Designing a minibinder against a PIN domain protein

A helix-borne phenylalanine sits at one end of the binding site on the PIN domain-containing protein from Candidatus Marsarchaeota group 2. The starting minibinder, 78 residues long, pairs its second strand with a target strand and lays its first helix alongside. All structures and binding outcomes here are computed, and none comes from an experiment.

Target sequence: MPEAIIDTNCFIYYLVEDSDKHTEALSTLESLDAWLIPPIVVYELVWFFKALNADGGVVASLLDHAKANIVVEDGKASKNALSYILKQRLSLSYFNDMVIINTAKRFNKPLYTYDKKMRHRAERLGVTLIFE

Starting binder: MPLIETITLTLPNGTQLVVEVAIDEDADDAVVEFVKAQFQNVFRLLFQVKGFSDEEYERFDREFSREFKALIKRVRRQ

Predicted complex (target, then binder):
């Protein structure tokens, strides 16, 4: 399996054993050669576990994983994400999603996400999706 | 088309950390500093959560800064 940009919700399902999609996320992530992790996904994971009053050690262990690659885009994906939101008159609440999509586009790598709206927008932007 | 470059770093516990950047060969210094800072934000958070010492972070950051500078030189020769 190739490398992919991984959306936050995939890691949440992977890390939360009693979540609805845990088994699927575990299987999918283990099948990939690398997990390409933008900083915005790291920040969302930290805030997610902070909101649960949970130890951030779970996120640190994820970043220690042999498949985990921290990937940084040069700001052009973020600029394109904002431009898309303004042109499409979307709520700014979609900014992080669009940054993740445009990061996948900038790296020319597929995107893994469970968010149906993200998947639809990624397809319109020519970003390949992995799994359903 | 951006260039995709990779650096492999070693954490204080011996674990290897792979990082990648997408950047254009003509990126100015402001873009280079932005990219470097994004990595450093993630690394600082990781070191905080792992409980590595400030001295261990400073050593890691010097190694990263050295490798990142070499990476930018490679990008600019493209």
């Amino acid at each position: 399996m190739p490398e992919a940009i991984i959306d936050t919700n995939c890691f949440i399902y992977y890390l939360v054993e009693d979540s609805d999609k845990h088994t699927e996320a575990l299987s999918t992530l283990e099948s990939l050669d690398a997990w390409l992790i933008p900083p915005i996904v790291v920040y969302e994971l930290v805030w997610f576990f902070k909101a649960l009053n949970a130890d951030g050690g779970v996120v640190a262990s994820l970043l220690d994983h042999a498949k985990a690659n921290i990937v940084v885009e040069d700001g052009k994906a973020s600029k394109n994400a904002l431009s898309y939101i303004l042109k499409q008159r979307l709520s700014l609440s979609y900014f992080n999603d669009m940054v993740i999509i445009n990061t996948a586009k900038r790296f020319n790598k597929p995107l893994y996400t469970y968010d149906k709206k993200m998947r639809h927008r990624a397809e319109r932007l020519g970003v390949t999706l992995i799994f359903e | 088309m951006p260039l995709i470059e990779t650096i492999t770093l070693t954490l204080p516990n011996g674990t290897q950390l792979v990082v990648e950047v997408a950047i254009d060969e003509d990126a100015d210094d402001a873009v280079v500093e932005f990219v470097k800072a994004q990595f450093q934000n993630v690394f600082r958070l990781l070191f905080q959560v792992k409980g590595f010492s400030d001295e261990e972070y400073e050593r890691f950051d010097r190694e990263f800064s050295r490798e990142f500078k070499a990476l930018i030189k490679r990008v600019r020769r493209q």

Each variant is compared with the parent sequence, the best design up to that point.

What does P2I do in the binder's first strand, where Pro2 rests against target Arg106?

Prediction: The calculation strongly disfavors it. No reliable bound arrangement emerges, so contacts cannot explain the loss.

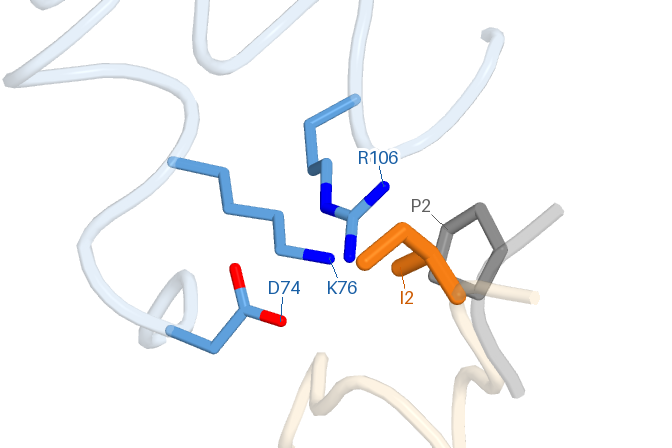
P2I is overlaid on the parent's pose, with the old side chain gray, the new one orange and target Asp74, Lys76 and Arg106 blue. These views use one predicted model apiece and draw its polar contacts as dashes; the text goes by what most predictions agree on, which may be fewer bonds.

How does E20L+V21I fare in the second strand? Binder Glu20 hydrogen-bonds to target Asn69, touches Val71 and lies near the like-charged Glu3, while binder Val21 grazes target Val72 and Phe107.

Prediction: This variant is predicted to bind more weakly. Leu20 keeps the backbone pairing and touches target Asn69 and Val71, Ile21 remains peripheral, and binder Ile23 loses contact with target Asp74. The missing hydrogen bond to Asn69 may matter, although neither mutation is tested alone.

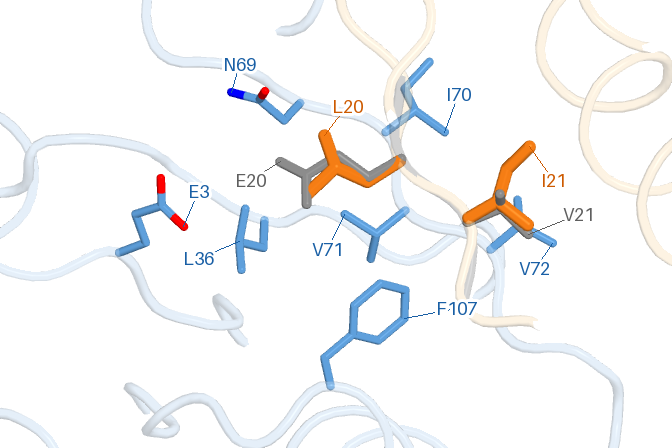
E20L+V21I is shown with target Glu3, Asn69, Val71, Val72 and Phe107.

What if P2E places an acid where the binder's proline meets target Arg106?

Prediction: A large predicted loss follows, with no dependable model of the complex. An opposite charge nearby is apparently not enough to make glutamate suitable.

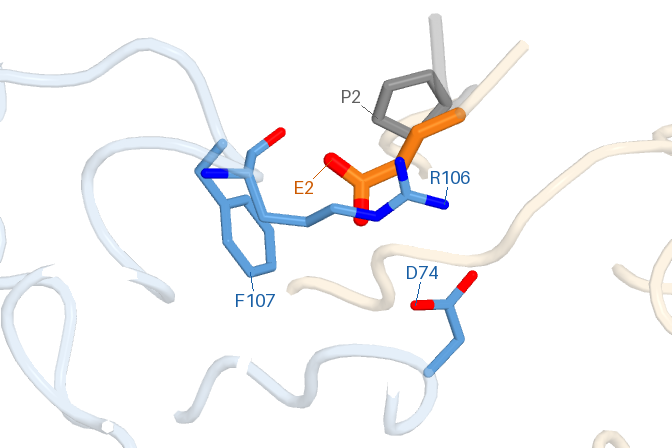
P2E is overlaid on the parent's pose beside target Asp74, Arg106 and Phe107.

Binder Ala22, in the second strand, pairs its backbone with target Val72 and Asp74 and touches Phe107. What comes of A22F?

Prediction: It is predicted to impair binding severely, and the binder cannot be placed with confidence. A ring may be too bulky here for the strands to pair.

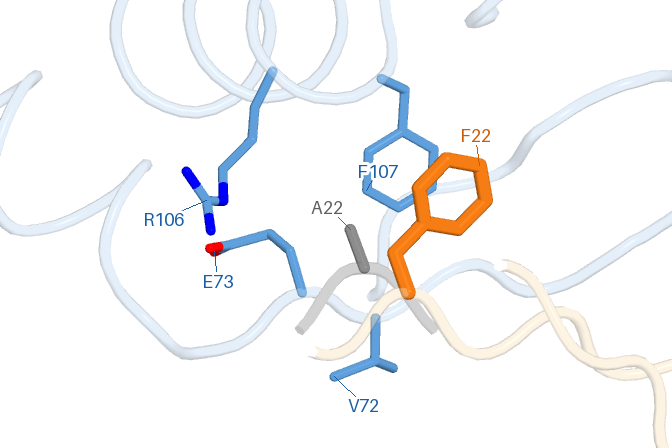
A22F is shown with target Val72, Glu73, Arg106 and Phe107.

What about A22E+L45Y, which changes that same alanine along with Leu45, a binder helix residue lying against target Val46?

Prediction: The pair is disfavored by the calculation. Its binding geometry is uncertain, so crowding at position 22 is only a guess, and either mutation could be responsible.

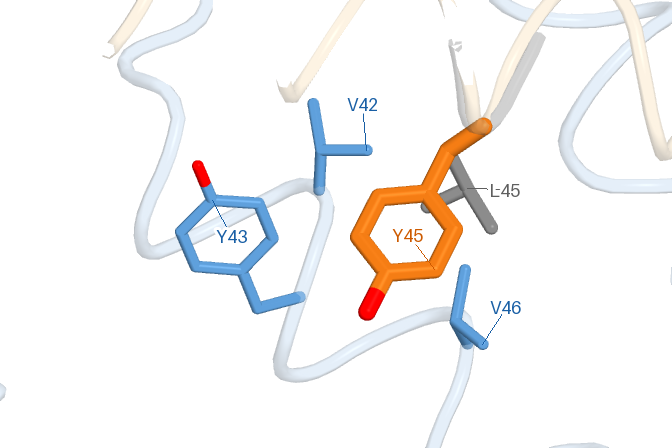
L45Y is overlaid on the parent's pose near target Val42, Tyr43 and Val46.

Phe34 in the binder's helix covers target Asp74 and Gly75. What happens when F34Y adds a hydroxyl?

Prediction: The mutation is predicted to be very harmful in this parent sequence. No trustworthy pose is available to show why.

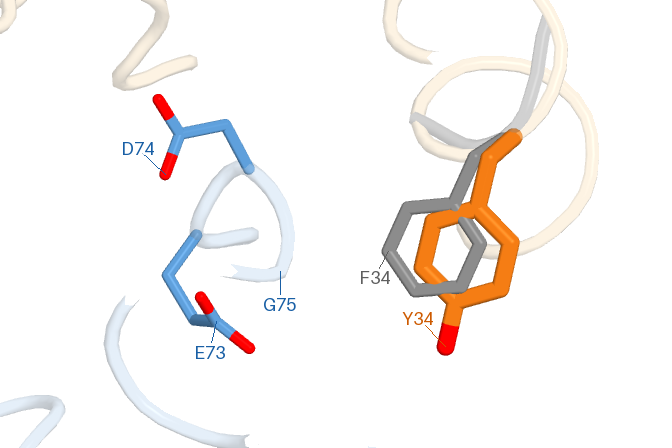
F34Y is overlaid on the parent's pose by target Glu73, Asp74 and Gly75.

How does E20Q fare, replacing the binder acid that bonds to target Asn69 and sits near Glu3?

Prediction: It brings a large predicted gain and joins the parent sequence. Gln20 retains the hydrogen bond to target Asn69, the contact with Val71 and the backbone pairing with Ile70 and Val72. The neutral amide probably relieves repulsion from Glu3 while preserving the polar contact.

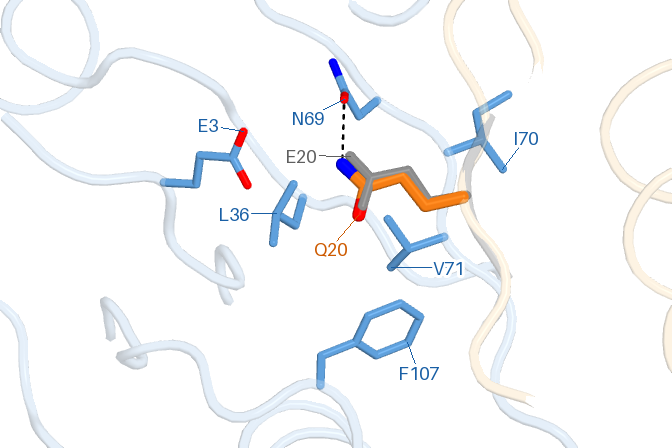
E20Q is shown with target Glu3, Asn69, Ile70 and Val71.

What is the effect of P2T+V49L? Binder Pro2 contacts target Arg106, and Val49 in the binder's helix contacts target Gly56 and Ala60.

Prediction: This variant is predicted to bind much more tightly, and both mutations are carried forward. Thr2 keeps the Arg106 contact and adds a hydrogen bond, Leu49 additionally reaches target Val59, and binder Val19 now meets target Ile70. The new bond and fuller nonpolar packing may both help, but their shares are unknown.

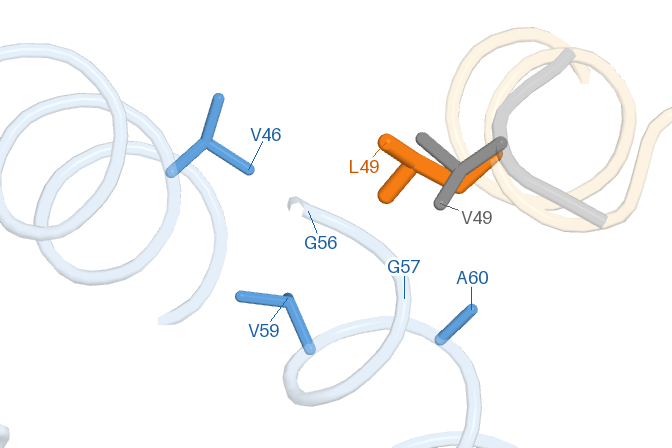
V49L is shown with target Val46, Gly56, Val59 and Ala60.

What follows from Q20I, at the binder glutamine that bonds to target Asn69 and touches Val71?

Prediction: It is predicted to impair binding. Ile20 touches both residues and keeps the strand pairing, but the Asn69 bond disappears, as does binder Val19's contact with target Ile70. Together with the leucine variant, this suggests that the polar bond matters.

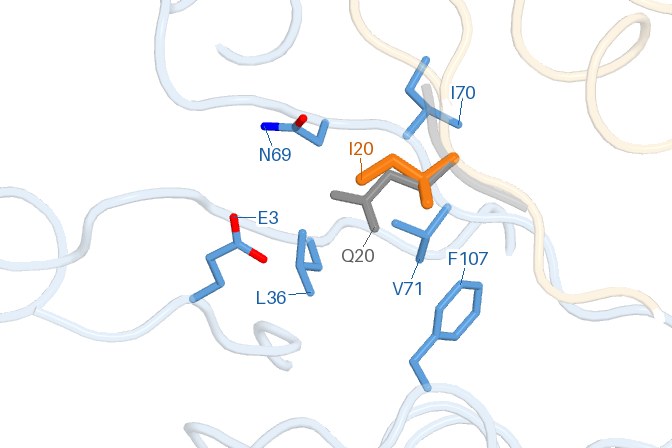
Q20I is shown with target Glu3, Asn69, Ile70 and Val71.

Ile4 in the binder's first strand leans on target Phe107. What does I4Q do?

Prediction: The result is a large predicted loss. Gln4 still touches Phe107 and even hydrogen-bonds to its backbone, but that seems a poor trade for nonpolar packing against an aromatic residue.

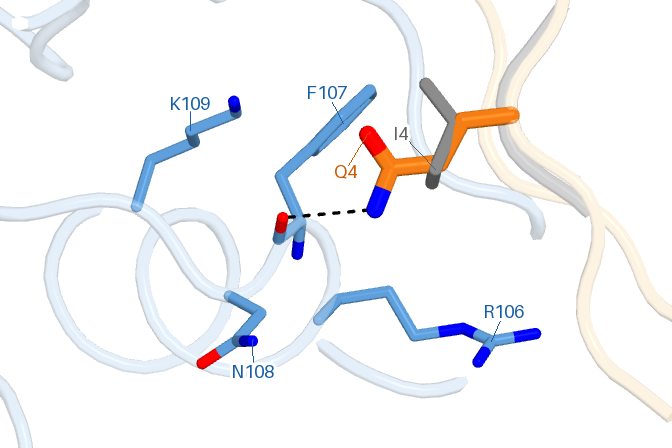
I4Q is shown with target Arg106, Phe107, Asn108 and Lys109.

How does I4Q+F34Y behave, altering both the isoleucine on target Phe107 and the ring over target Asp74 and Gly75?

Prediction: It is strongly disfavored by the calculation. Gln4 again bonds to the Phe107 backbone, and Tyr34 keeps the old ring's partners. Given its effect alone, I4Q could account for the loss.

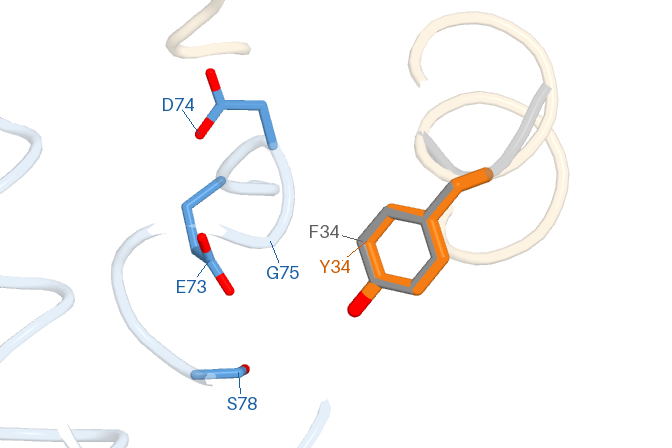
F34Y is shown with target Glu73, Asp74, Gly75 and Ser78.

What if I4L swaps the isoleucine against target Phe107 for its isomer?

Prediction: Weaker binding is predicted. Leu4 still meets Phe107, so the contacts offer no explanation. Isoleucine's beta branch may suit the strand better.

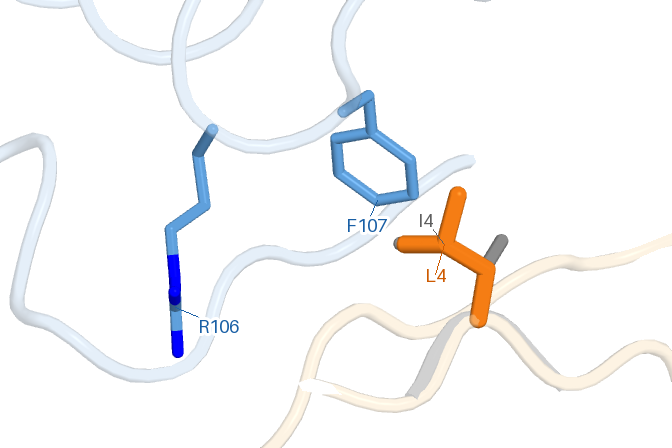
I4L is shown with target Arg106 and Phe107.

What does F34Y+F39L do in the binder's helix, where Phe34 covers target Asp74 and Gly75, and Phe39 spans target Ile70 and Val72?

Prediction: The pair is predicted to be harmless but is not adopted. Tyr34 keeps its partners, Leu39 retains only Val72, and binder Val19 and Phe43 also lose touch with Ile70. The earlier cost of F34Y therefore seems to depend on the surrounding sequence.

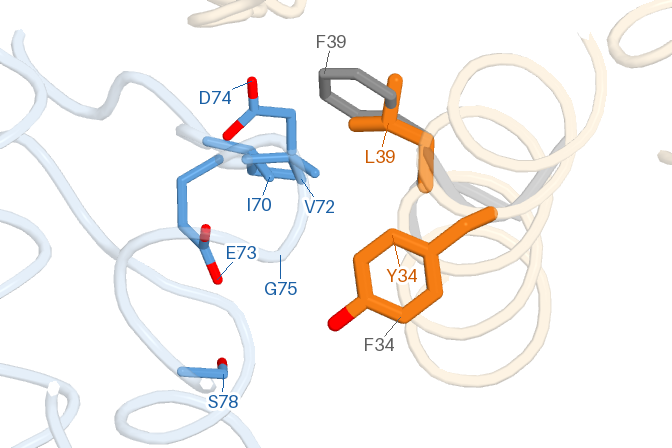
F34Y+F39L is shown with target Ile70, Val72, Asp74 and Gly75.

Val31 in the binder's helix lightly brushes target Asp74. How does V31S fare?

Prediction: Predicted binding is essentially unchanged, and the parent sequence stays. Ser31 is just as marginal a contact, which probably explains the tolerance.

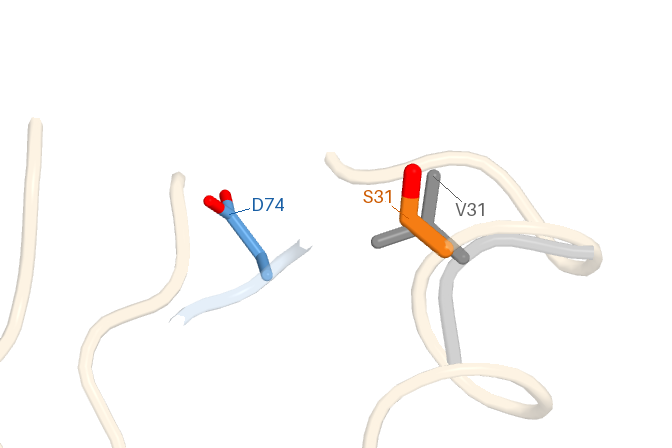
V31S is shown with target Asp74.

What comes of N13K, at a binder loop asparagine that skims target Asp64?

Prediction: The calculation is indifferent, and the mutation is not kept. Lys13 finds no lasting partner on the target, so its charge appears to go unused.

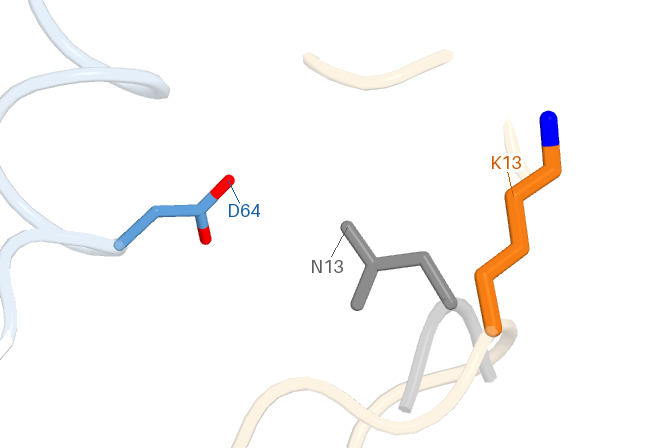
N13K is shown with target Asp64.

Thr15 in the binder's second strand rests on target Asp64. What does T15I change?

Prediction: It is predicted to be about neutral and is left out. Ile15 maintains that contact, while binder Phe43 loses target Ile70. The threonine hydroxyl seems dispensable.

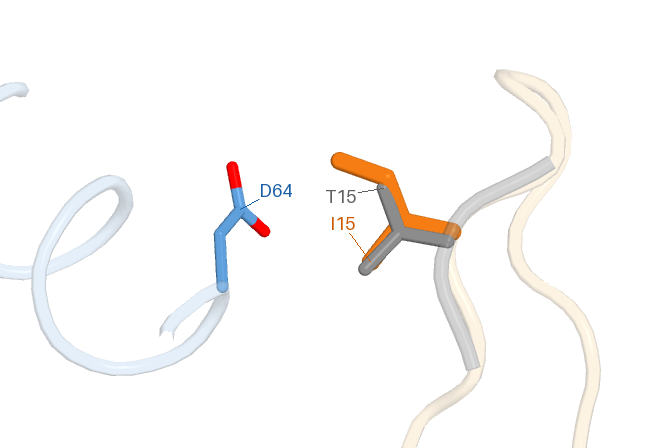
T15I is shown with target Asp64.

What happens with F39Y, at the binder ring spanning target Ile70 and Val72?

Prediction: The variant is predicted to bind far more weakly, with no convincing bound structure. Since leucine is tolerated here alongside F34Y, the trouble may be a hydroxyl forced into a nonpolar patch.

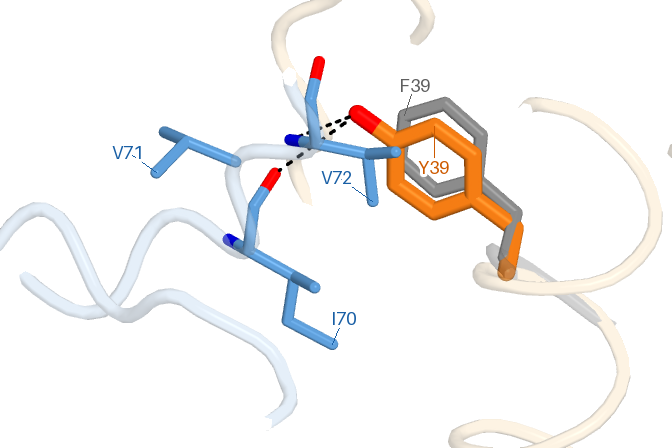
F39Y is shown with target Ile70, Val71 and Val72.

The best design overall is P2T+E20Q+V49L, predicted to bind much more tightly than the start through a confidently modelled interface.

Final binder: MTLIETITLTLPNGTQLVVQVAIDEDADDAVVEFVKAQFQNVFRLLFQLKGFSDEEYERFDREFSREFKALIKRVRRQ

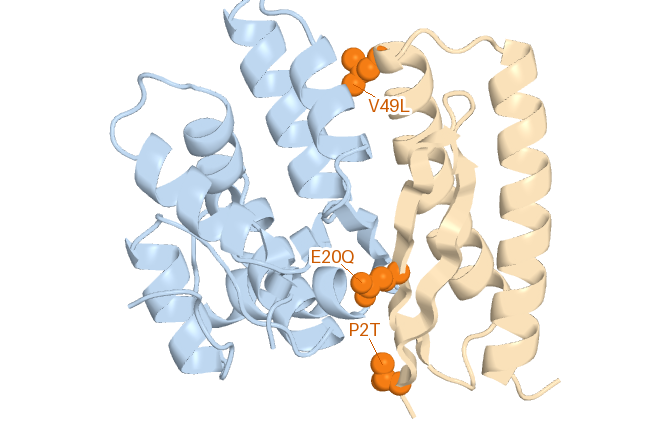
The final complex shows the target in pale blue and the binder in pale orange, with the side chains changed by P2T+E20Q+V49L as orange spheres.

The predictions favor a binder whose positions 18, 20 and 22 pair through the backbone with target Ile70, Val72 and Asp74. Position 20 does best with a neutral hydrogen-bonding side chain, while target Phe107 is best met by a small alanine at 22 and isoleucine at 4. In the binder's helix, the favored design sets nonpolar Phe39 over target Ile70 and Val72. Leucine at 49, reaching target Val59, is favored jointly with threonine at 2, bonding to target Arg106.

The calculations argue against isoleucine or glutamate at binder position 2, glutamine or leucine at 4, an acidic or purely nonpolar residue at 20, bulk at 22 and tyrosine at 39. Phenylalanine is the safer choice at 34, and the mutations tried at 13, 15 and 31 make little predicted difference.